Biochemist: A histidine, the only one in the target, sits among the acidic residues and leucines of this site. The target is a bacterial DUF2922 domain-containing protein, possibly just one domain of it, and the binder is an antibody Fv.

The target sequence: MGERRFFKVLVYEGGEEPKVEVTVPLKLAKWALKILPVVKGEVEKHADLDFESLKELLEEGFNELEELEPLDLVKVNDGDTRVRIAIE

The starting design: VH: QVQLVQSGAEMKKPGASVKVSCKASGYSSTFFYIHWVRQAPGQGLEWMGWIYLRSGRTNYAQKFQDWVTMTRDTSINTAYMELRLRSDDTAVYYCARTLPGVNIGAGEDWGQGTLVTVSS VL: DIQMTQSPSFLSASVGDRVTITCRASQGIYSNLAWYQQKPGKAPKLLIYAADSLHRGVPSRFGGSGSGTEFTLTISSLQPEDFATYYCQQNRSLPFTFGPGTKVEIK

Computed backbone of the complex, before any changes:
């Protein structure tokens, strides 16, 4: 059984089905840079996010990501909109 | 296992400065924030600001903007808070760590606190 | 700055009681709220983040709820080790302000 570590982005807008659902192997988390602009607006509506630090982590901190235990990097819920960016 | 270890207690006079250190051990990354939070005797918690360890970028509460300077040394994974002291700045000063991306300010790890006493 | 209030300021309860502490924000903060426990002489300890998410290692008797401007911390069955002061903190907007605290004493 191999190690299964994932980077996930989930965005829900009023329903049970996600509007955005991205799951990639953690070693490919750099690909999340392509989708971060798409979700940035939704996250920033709900919280002050230091987007530059998150971008920097994904660009330069790949090895650090692999060392982290599972955690939520972003978790926002306003009833209608739910956003989760996580390492699993 | 991550630990935040702060420098020891200080006694100072108004007008002096204090520099409190906060060393993160057991964690090799610099991709984190150190927040500084103080607590005057018998009082609640007061957020002072944060420093992002990797870049040194800071954000200070307006109340402290002209009085505090936060710095870091990434080679030893240590953050510093320097405060120009006034008579009402007696407090325990805590450092707390948060990771990037998560609603900044939910401190997962805390230092033991550093008592700074200001007396004439 | 977003002002945070808590009620009650002080409460006394028996072991086994259900305890509820309320935190209110001066403007909407969505679910950007954390709860901390602080025992005398110790640093605060994170209990709840994102209003309702239990931090790793925190006993399941602790729970959080709420959104917008009103939030609650609930202890479903108070234990002797829960004697402490509880603080909420908003992290929607800088500066990340704390509530004034709720001191819980066990009868």

Structural biologist: Every structure and outcome here comes from computational prediction, with no experimental measurement. Numbering runs sequentially along each chain, and antibody residues are marked heavy or light.

Biochemist: The first candidate changes light Ala50 to Asp in CDR-L2. The alanine rests against target Lys75. What does an opposite charge do?

Structural biologist: Predicted affinity falls. The aspartate does form a salt bridge with Lys75, but that may not repay the cost of stripping water from a carboxylate beside an acidic target.

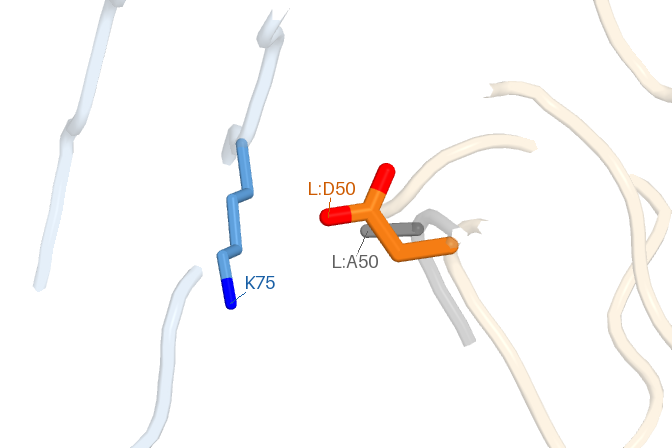
Light Ala50 to Asp beside Lys75, with the old side chain gray, the new one orange and target residues blue. Here and below, any dashes link polar atoms that lie close in one sampled model; the text follows the consensus of the predictions, so the two can differ.

Biochemist: What about light Phe96 to Tyr in CDR-L3, where the phenylalanine has no consistent target contact?

Structural biologist: The modelled interface improves, making this the best design so far. The tyrosine lies against target Asp48 and hydrogen-bonds to it, so the added hydroxyl probably matters. Light Asn32 also reaches target Ala47, although light Arg92 gives up its bonds to target Asp48 and the His46 backbone.

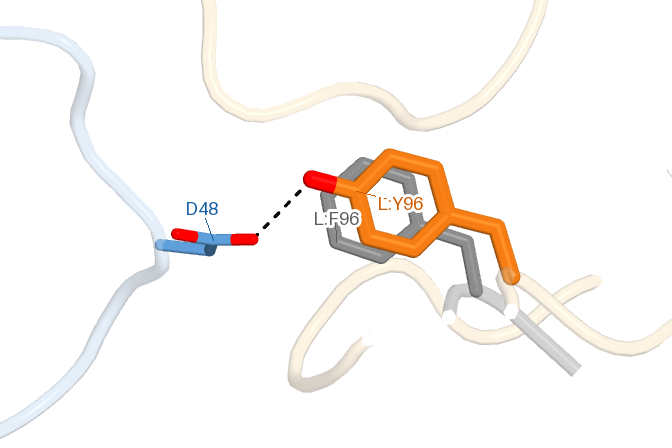
Light Phe96 to Tyr, with target Asp48.

Biochemist: With that tyrosine kept, take light Arg92 to Ser. The arginine bonds to the target's Lys45 backbone and leans on His46 and Ala47.

Structural biologist: That candidate is inferior by the score. Serine makes only a backbone-to-backbone hydrogen bond with target Asp48, and seems too short to cover the neighbouring residues.

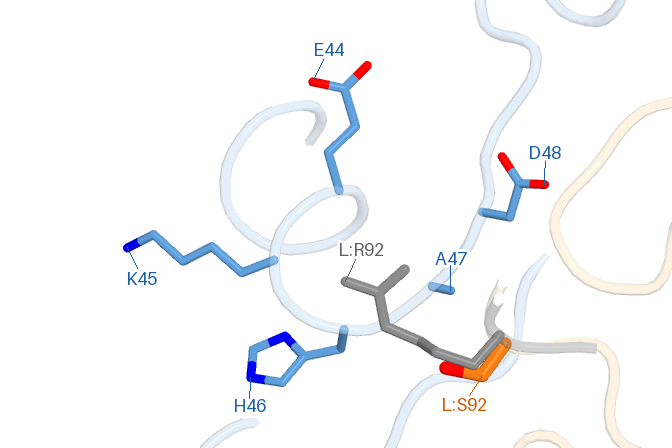
Light Arg92 to Ser, with target residues Glu44 through Asp48.

Biochemist: Heavy Glu108 in CDR-H3 makes no lasting contact with the target. How does heavy Glu108 to Phe fare?

Structural biologist: Predicted affinity is about the same. The ring finds no stable partner either, so the glutamate stays.

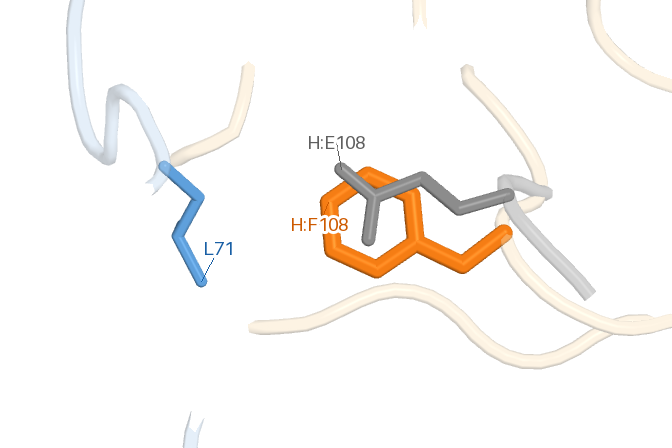
Heavy Glu108 to Phe, with target Leu71.

Biochemist: And heavy Arg57 to Asn in CDR-H2? The arginine has a salt bridge to target Asp50 and a hydrogen bond to Ser53.

Structural biologist: The mutation is predicted to be tolerated, with no gain, and is not kept. Asparagine loses both interactions, which suggests they contribute little overall, perhaps because water competes for them.

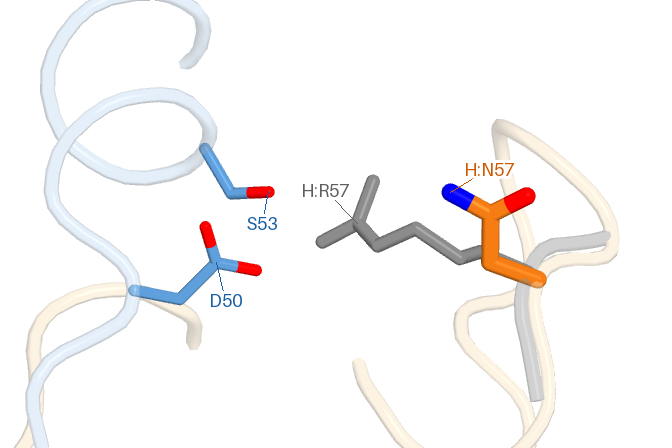
Heavy Arg57 to Asn, with target Asp50 and Ser53.

Biochemist: In CDR-L1, light Ser31 hydrogen-bonds to the backbone of target Asn77. What happens with light Ser31 to Arg?

Structural biologist: The modelled interface deteriorates. Arginine touches Asn77 but loses the hydrogen bond. A short hydroxyl probably suits that backbone better than a long, flexible chain.

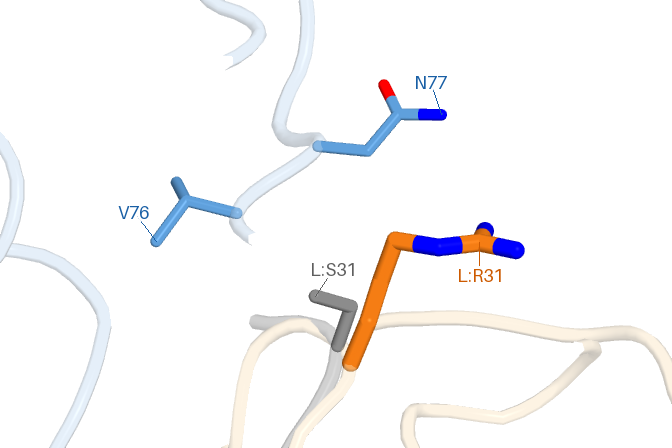
Light Ser31 to Arg, with target Val76 and Asn77.

Biochemist: Next is heavy Phe31 to Leu in CDR-H1. The ring spreads over target Glu56, Leu57, Glu60, Gly61 and Glu64.

Structural biologist: The score hardly moves, and phenylalanine stays. Leucine covers only Leu57 and Glu60, while heavy Val102 gains contact with target Lys75 and heavy Arg57 loses its bond to target Ser53. The ring's broad footprint appears dispensable.

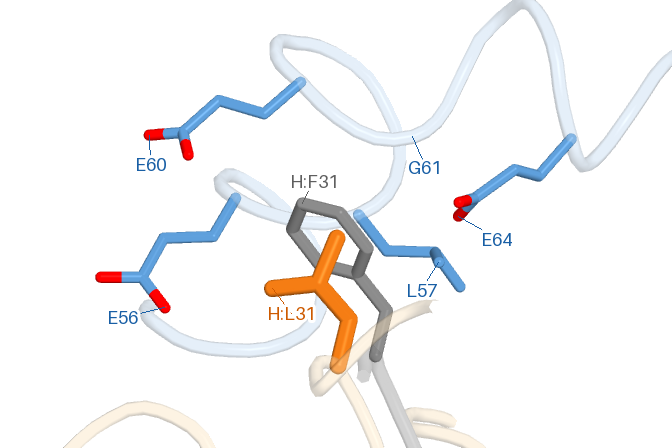
Heavy Phe31 to Leu, with target Glu56, Leu57, Glu60, Gly61 and Glu64.

Biochemist: What about heavy Glu108 to Lys, reversing the charge of that unpartnered glutamate?

Structural biologist: Predicted affinity is essentially unchanged, so the best design so far stands. Lysine also fails to engage the target. With acidic, aromatic and basic residues faring alike, this position probably lies outside the working interface.

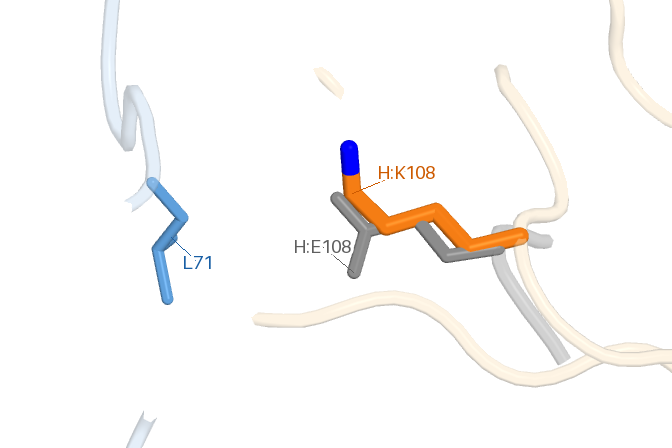
Heavy Glu108 to Lys, with target Leu71.

Biochemist: Light Tyr49, a framework residue, lies against target Asp72 and hydrogen-bonds to it. How does light Tyr49 to Lys compare?

Structural biologist: It is predicted to be damaging. Lysine makes no persistent target contact, despite its complementary charge. The heavy chain's contacts shift too: heavy Arg97, Leu99 and Glu108 approach target Glu69, the last with a like charge, while heavy Ser29, Tyr52 and Pro100 lose contacts. The rigid ring may help set the Fv's position.

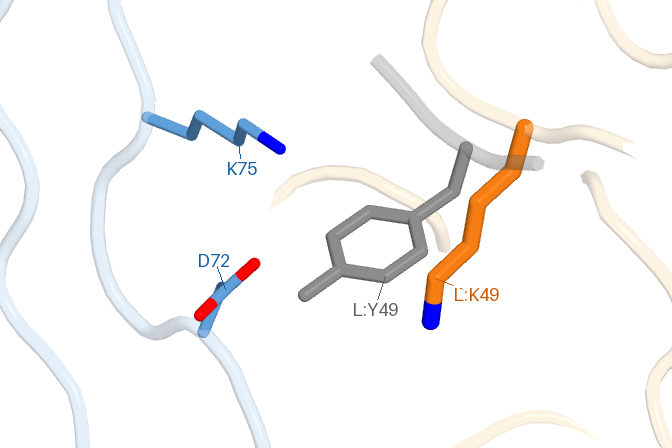
Light Tyr49 to Lys, with target Asp72 and Lys75.

Biochemist: Then comes light Tyr96 to His. The tyrosine both touches target Asp48 and hydrogen-bonds to it.

Structural biologist: Predicted affinity is lower. Histidine keeps a hydrogen bond but no longer nestles against Asp48. Since phenylalanine also fares less well, the position seems to need both tyrosine's reach and its polar tip.

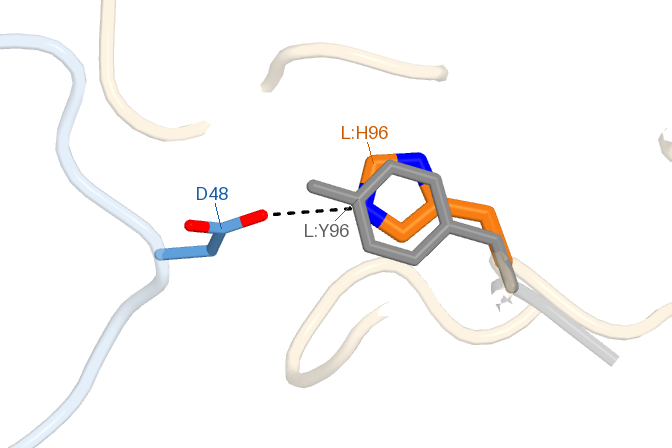
Light Tyr96 to His, with target Asp48.

Biochemist: Nearby in CDR-L3, light Asn91 only grazes target Asp48. What does light Asn91 to Asp do?

Structural biologist: The candidate is inferior by the score. The aspartate has no regular target contact, and light Asn32 loses target Ala47, though heavy Leu99 gains target Leu73 and light Arg92 regains the His46 backbone. Repulsion from Asp48 is a plausible cause.

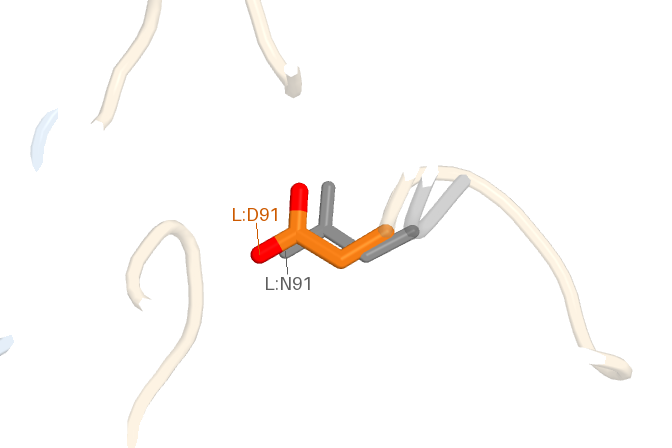
Light Asn91 to Asp, with no target residue close enough to be drawn.

Biochemist: Consider light Asn32 to Leu in CDR-L1. The asparagine bonds to the target's His46 backbone and touches Ala47.

Structural biologist: Predicted affinity falls. Leucine keeps the Ala47 contact, but its side chain cannot hydrogen-bond. Light Arg92 also loses target Lys45 and His46, and light Arg56 its salt bridge to target Glu69. New backbone bonds to target Asn77 and Asp48 apparently do not compensate.

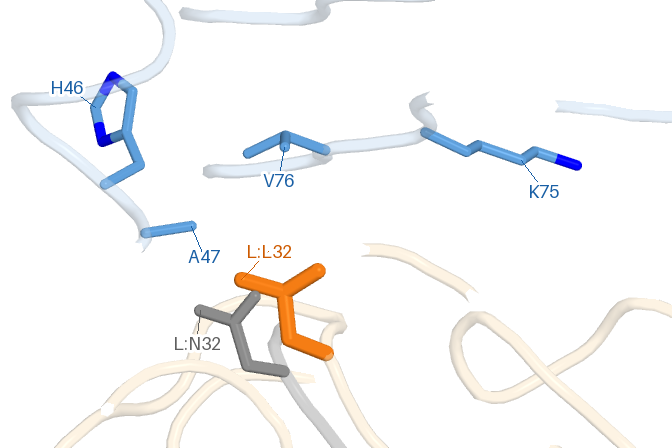
Light Asn32 to Leu, with target His46, Ala47, Lys75 and Val76.

Biochemist: How about heavy Phe31 to Arg, replacing the ring that lies over target Leu57, Gly61 and the surrounding glutamates?

Structural biologist: It is level by the score and is not kept. Arginine lies along Glu56, Leu57 and Glu60 and forms salt bridges with Glu60 and Glu64. Heavy Ser28 and Ser29 add hydrogen bonds to target Glu67 and Glu64, respectively. Desolvating and immobilizing arginine may cancel those gains.

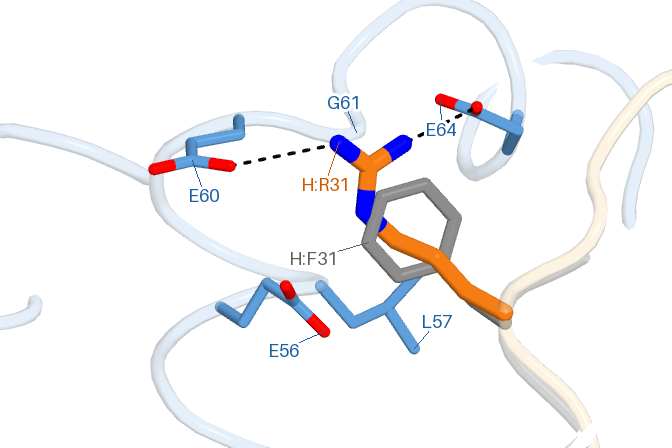
Heavy Phe31 to Arg, with target Glu56, Leu57, Glu60, Gly61 and Glu64.

Biochemist: In CDR-H3, heavy Gly101 brushes target Leu49, Asp50, Leu73 and Val74. What follows from heavy Gly101 to Glu?

Structural biologist: The modelled interface deteriorates. Glutamate only skims target Asp72. Heavy Val102 loses its backbone pairing with target Leu73, and light Tyr49 its bond to Asp72. There is probably little room here for a side chain, especially an acidic one.

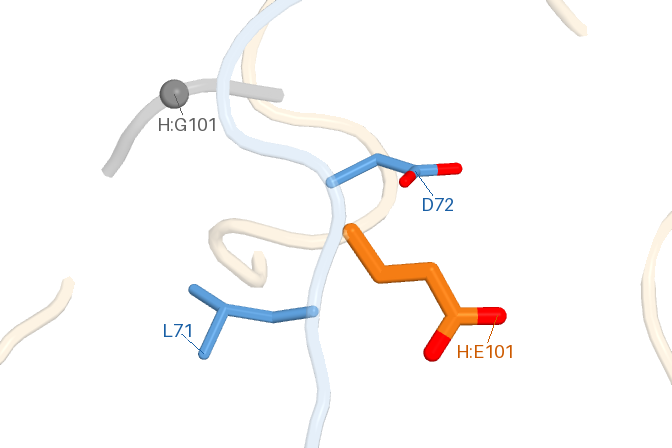
Heavy Gly101 to Glu, with the old binder laid onto the new pose and target Leu71 and Asp72 drawn.

Biochemist: Now heavy Tyr52 to Lys in CDR-H2. The tyrosine sits against target Ser53 and hydrogen-bonds to Glu56.

Structural biologist: Predicted affinity falls sharply. Lysine forms a salt bridge with target Asp50 and bonds to Ser53, but leaves Glu56. Heavy Tyr33 and Arg57 lose their own bonds to Ser53, and heavy Phe31 loses target Glu64. The tyrosine may organize a network that lysine disturbs.

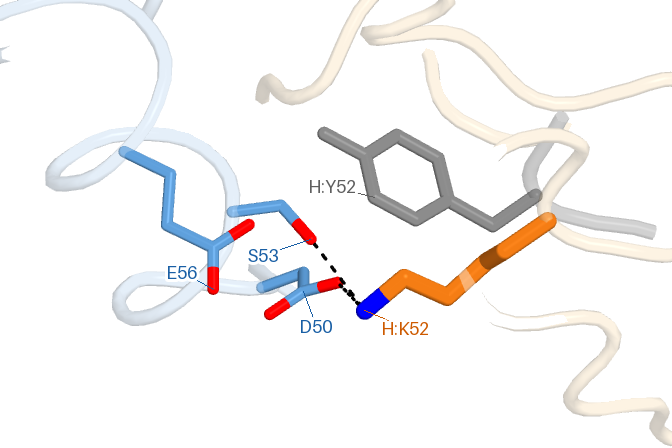
Heavy Tyr52 to Lys, with target Asp50, Ser53 and Glu56.

Biochemist: What of heavy Phe31 to Thr, again replacing the ring that reaches from target Glu56 to Glu64?

Structural biologist: This candidate is superior by the score and becomes the best design so far. Threonine touches Glu56 and Leu57 and hydrogen-bonds to Glu60. Heavy Tyr27 and Ser28 engage target Glu67, while heavy Tyr33, heavy Arg57 and light Arg92 each give up some contact. A small polar residue may let the loop settle at little cost. Arginine also brings Ser28 to Glu67, though, so that contact alone cannot explain the gain.

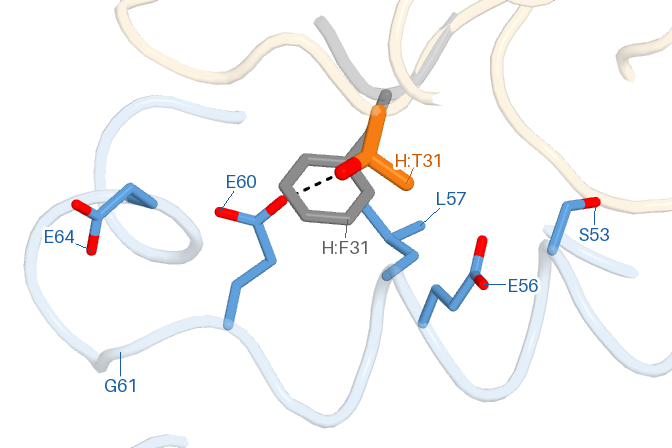
Heavy Phe31 to Thr, with target Ser53, Glu56, Leu57, Glu60, Gly61 and Glu64.

Biochemist: Keeping that threonine, take heavy Leu99 to Phe in CDR-H3. The leucine contacts target Leu68 and Leu71.

Structural biologist: Predicted affinity rises, and this is now the best design so far. Phenylalanine meets the same leucines, probably burying more of their nonpolar surface. Heavy Tyr27 trades target Glu67 for Glu64, and heavy Thr31 fits more closely against target Glu60.

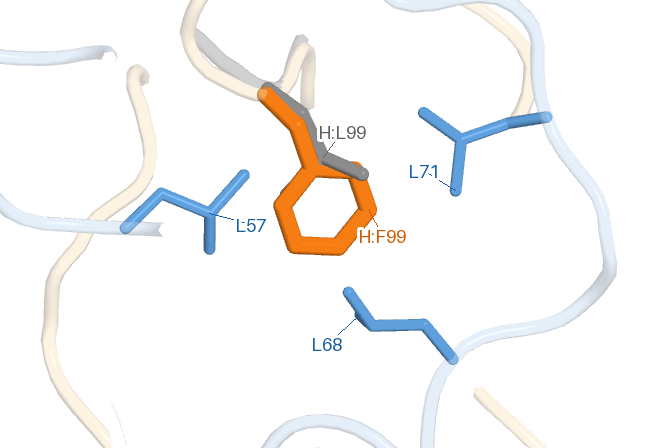
Heavy Leu99 to Phe, with target Leu57, Leu68 and Leu71.

Biochemist: On that background, what about heavy Tyr52 to Leu? The tyrosine still touches target Ser53 and bonds to Glu56.

Structural biologist: It is predicted to be severely damaging. Leucine retains the Ser53 contact but loses the Glu56 bond. Heavy Tyr27 also leaves target Glu64 and Leu68, and new contacts with target Glu60 do not rescue the design. Both replacements remove the ring and its bond to Glu56, suggesting that this combination matters.

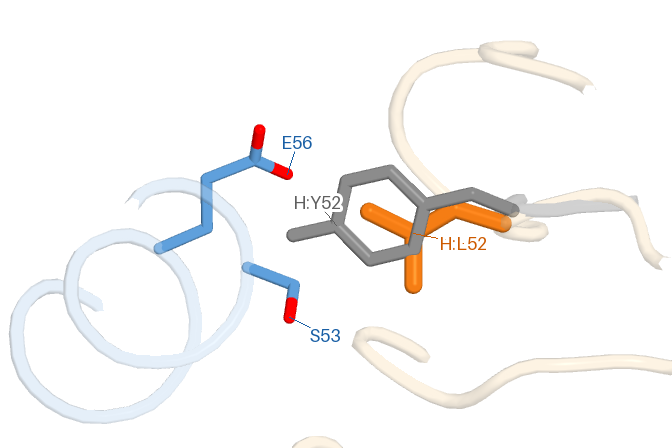
Heavy Tyr52 to Leu, with target Ser53 and Glu56.

Biochemist: Which design is best overall?

Structural biologist: The one combining light Phe96 to Tyr, heavy Phe31 to Thr and heavy Leu99 to Phe. It is far superior to the starting design by the score, and its interface is predicted with confidence.

Its sequence: VH: QVQLVQSGAEMKKPGASVKVSCKASGYSSTTFYIHWVRQAPGQGLEWMGWIYLRSGRTNYAQKFQDWVTMTRDTSINTAYMELRLRSDDTAVYYCARTFPGVNIGAGEDWGQGTLVTVSS VL: DIQMTQSPSFLSASVGDRVTITCRASQGIYSNLAWYQQKPGKAPKLLIYAADSLHRGVPSRFGGSGSGTEFTLTISSLQPEDFATYYCQQNRSLPYTFGPGTKVEIK

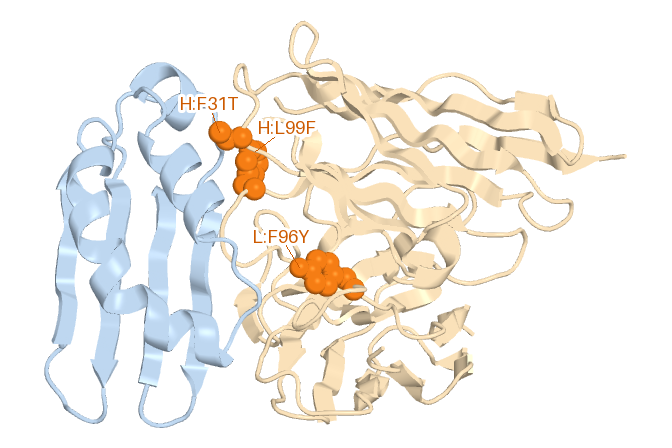
The whole final complex, with the target pale blue, the binder pale orange and side chains that differ from the start as orange spheres.

Biochemist: So what does this target want from a binder?

Structural biologist: The predictions favor tyrosines facing its carboxylates: heavy Tyr52 at Glu56 above all, light Tyr49 at Asp72 and light Tyr96 at Asp48. They favor phenylalanine at heavy 99 over target Leu68 and Leu71, and a small polar threonine at heavy 31 beside target Glu60. Glycine at heavy 101 seems to let heavy Val102 pair with the target's Leu73 backbone. Around target His46, they prefer the amide of light Asn32 and the long side chain of light Arg92, with light Ser31 kept short near target Asn77.

They disfavor new acidic residues at light 50, light 91 and heavy 101, and replacing those tyrosines with lysine, leucine or histidine, as tried here. Heavy 57 and 108 look permissive. A new salt bridge is no assurance of higher predicted affinity, so this site seems to reward a close fit with well-placed hydrogen bonds more than charge pairing alone.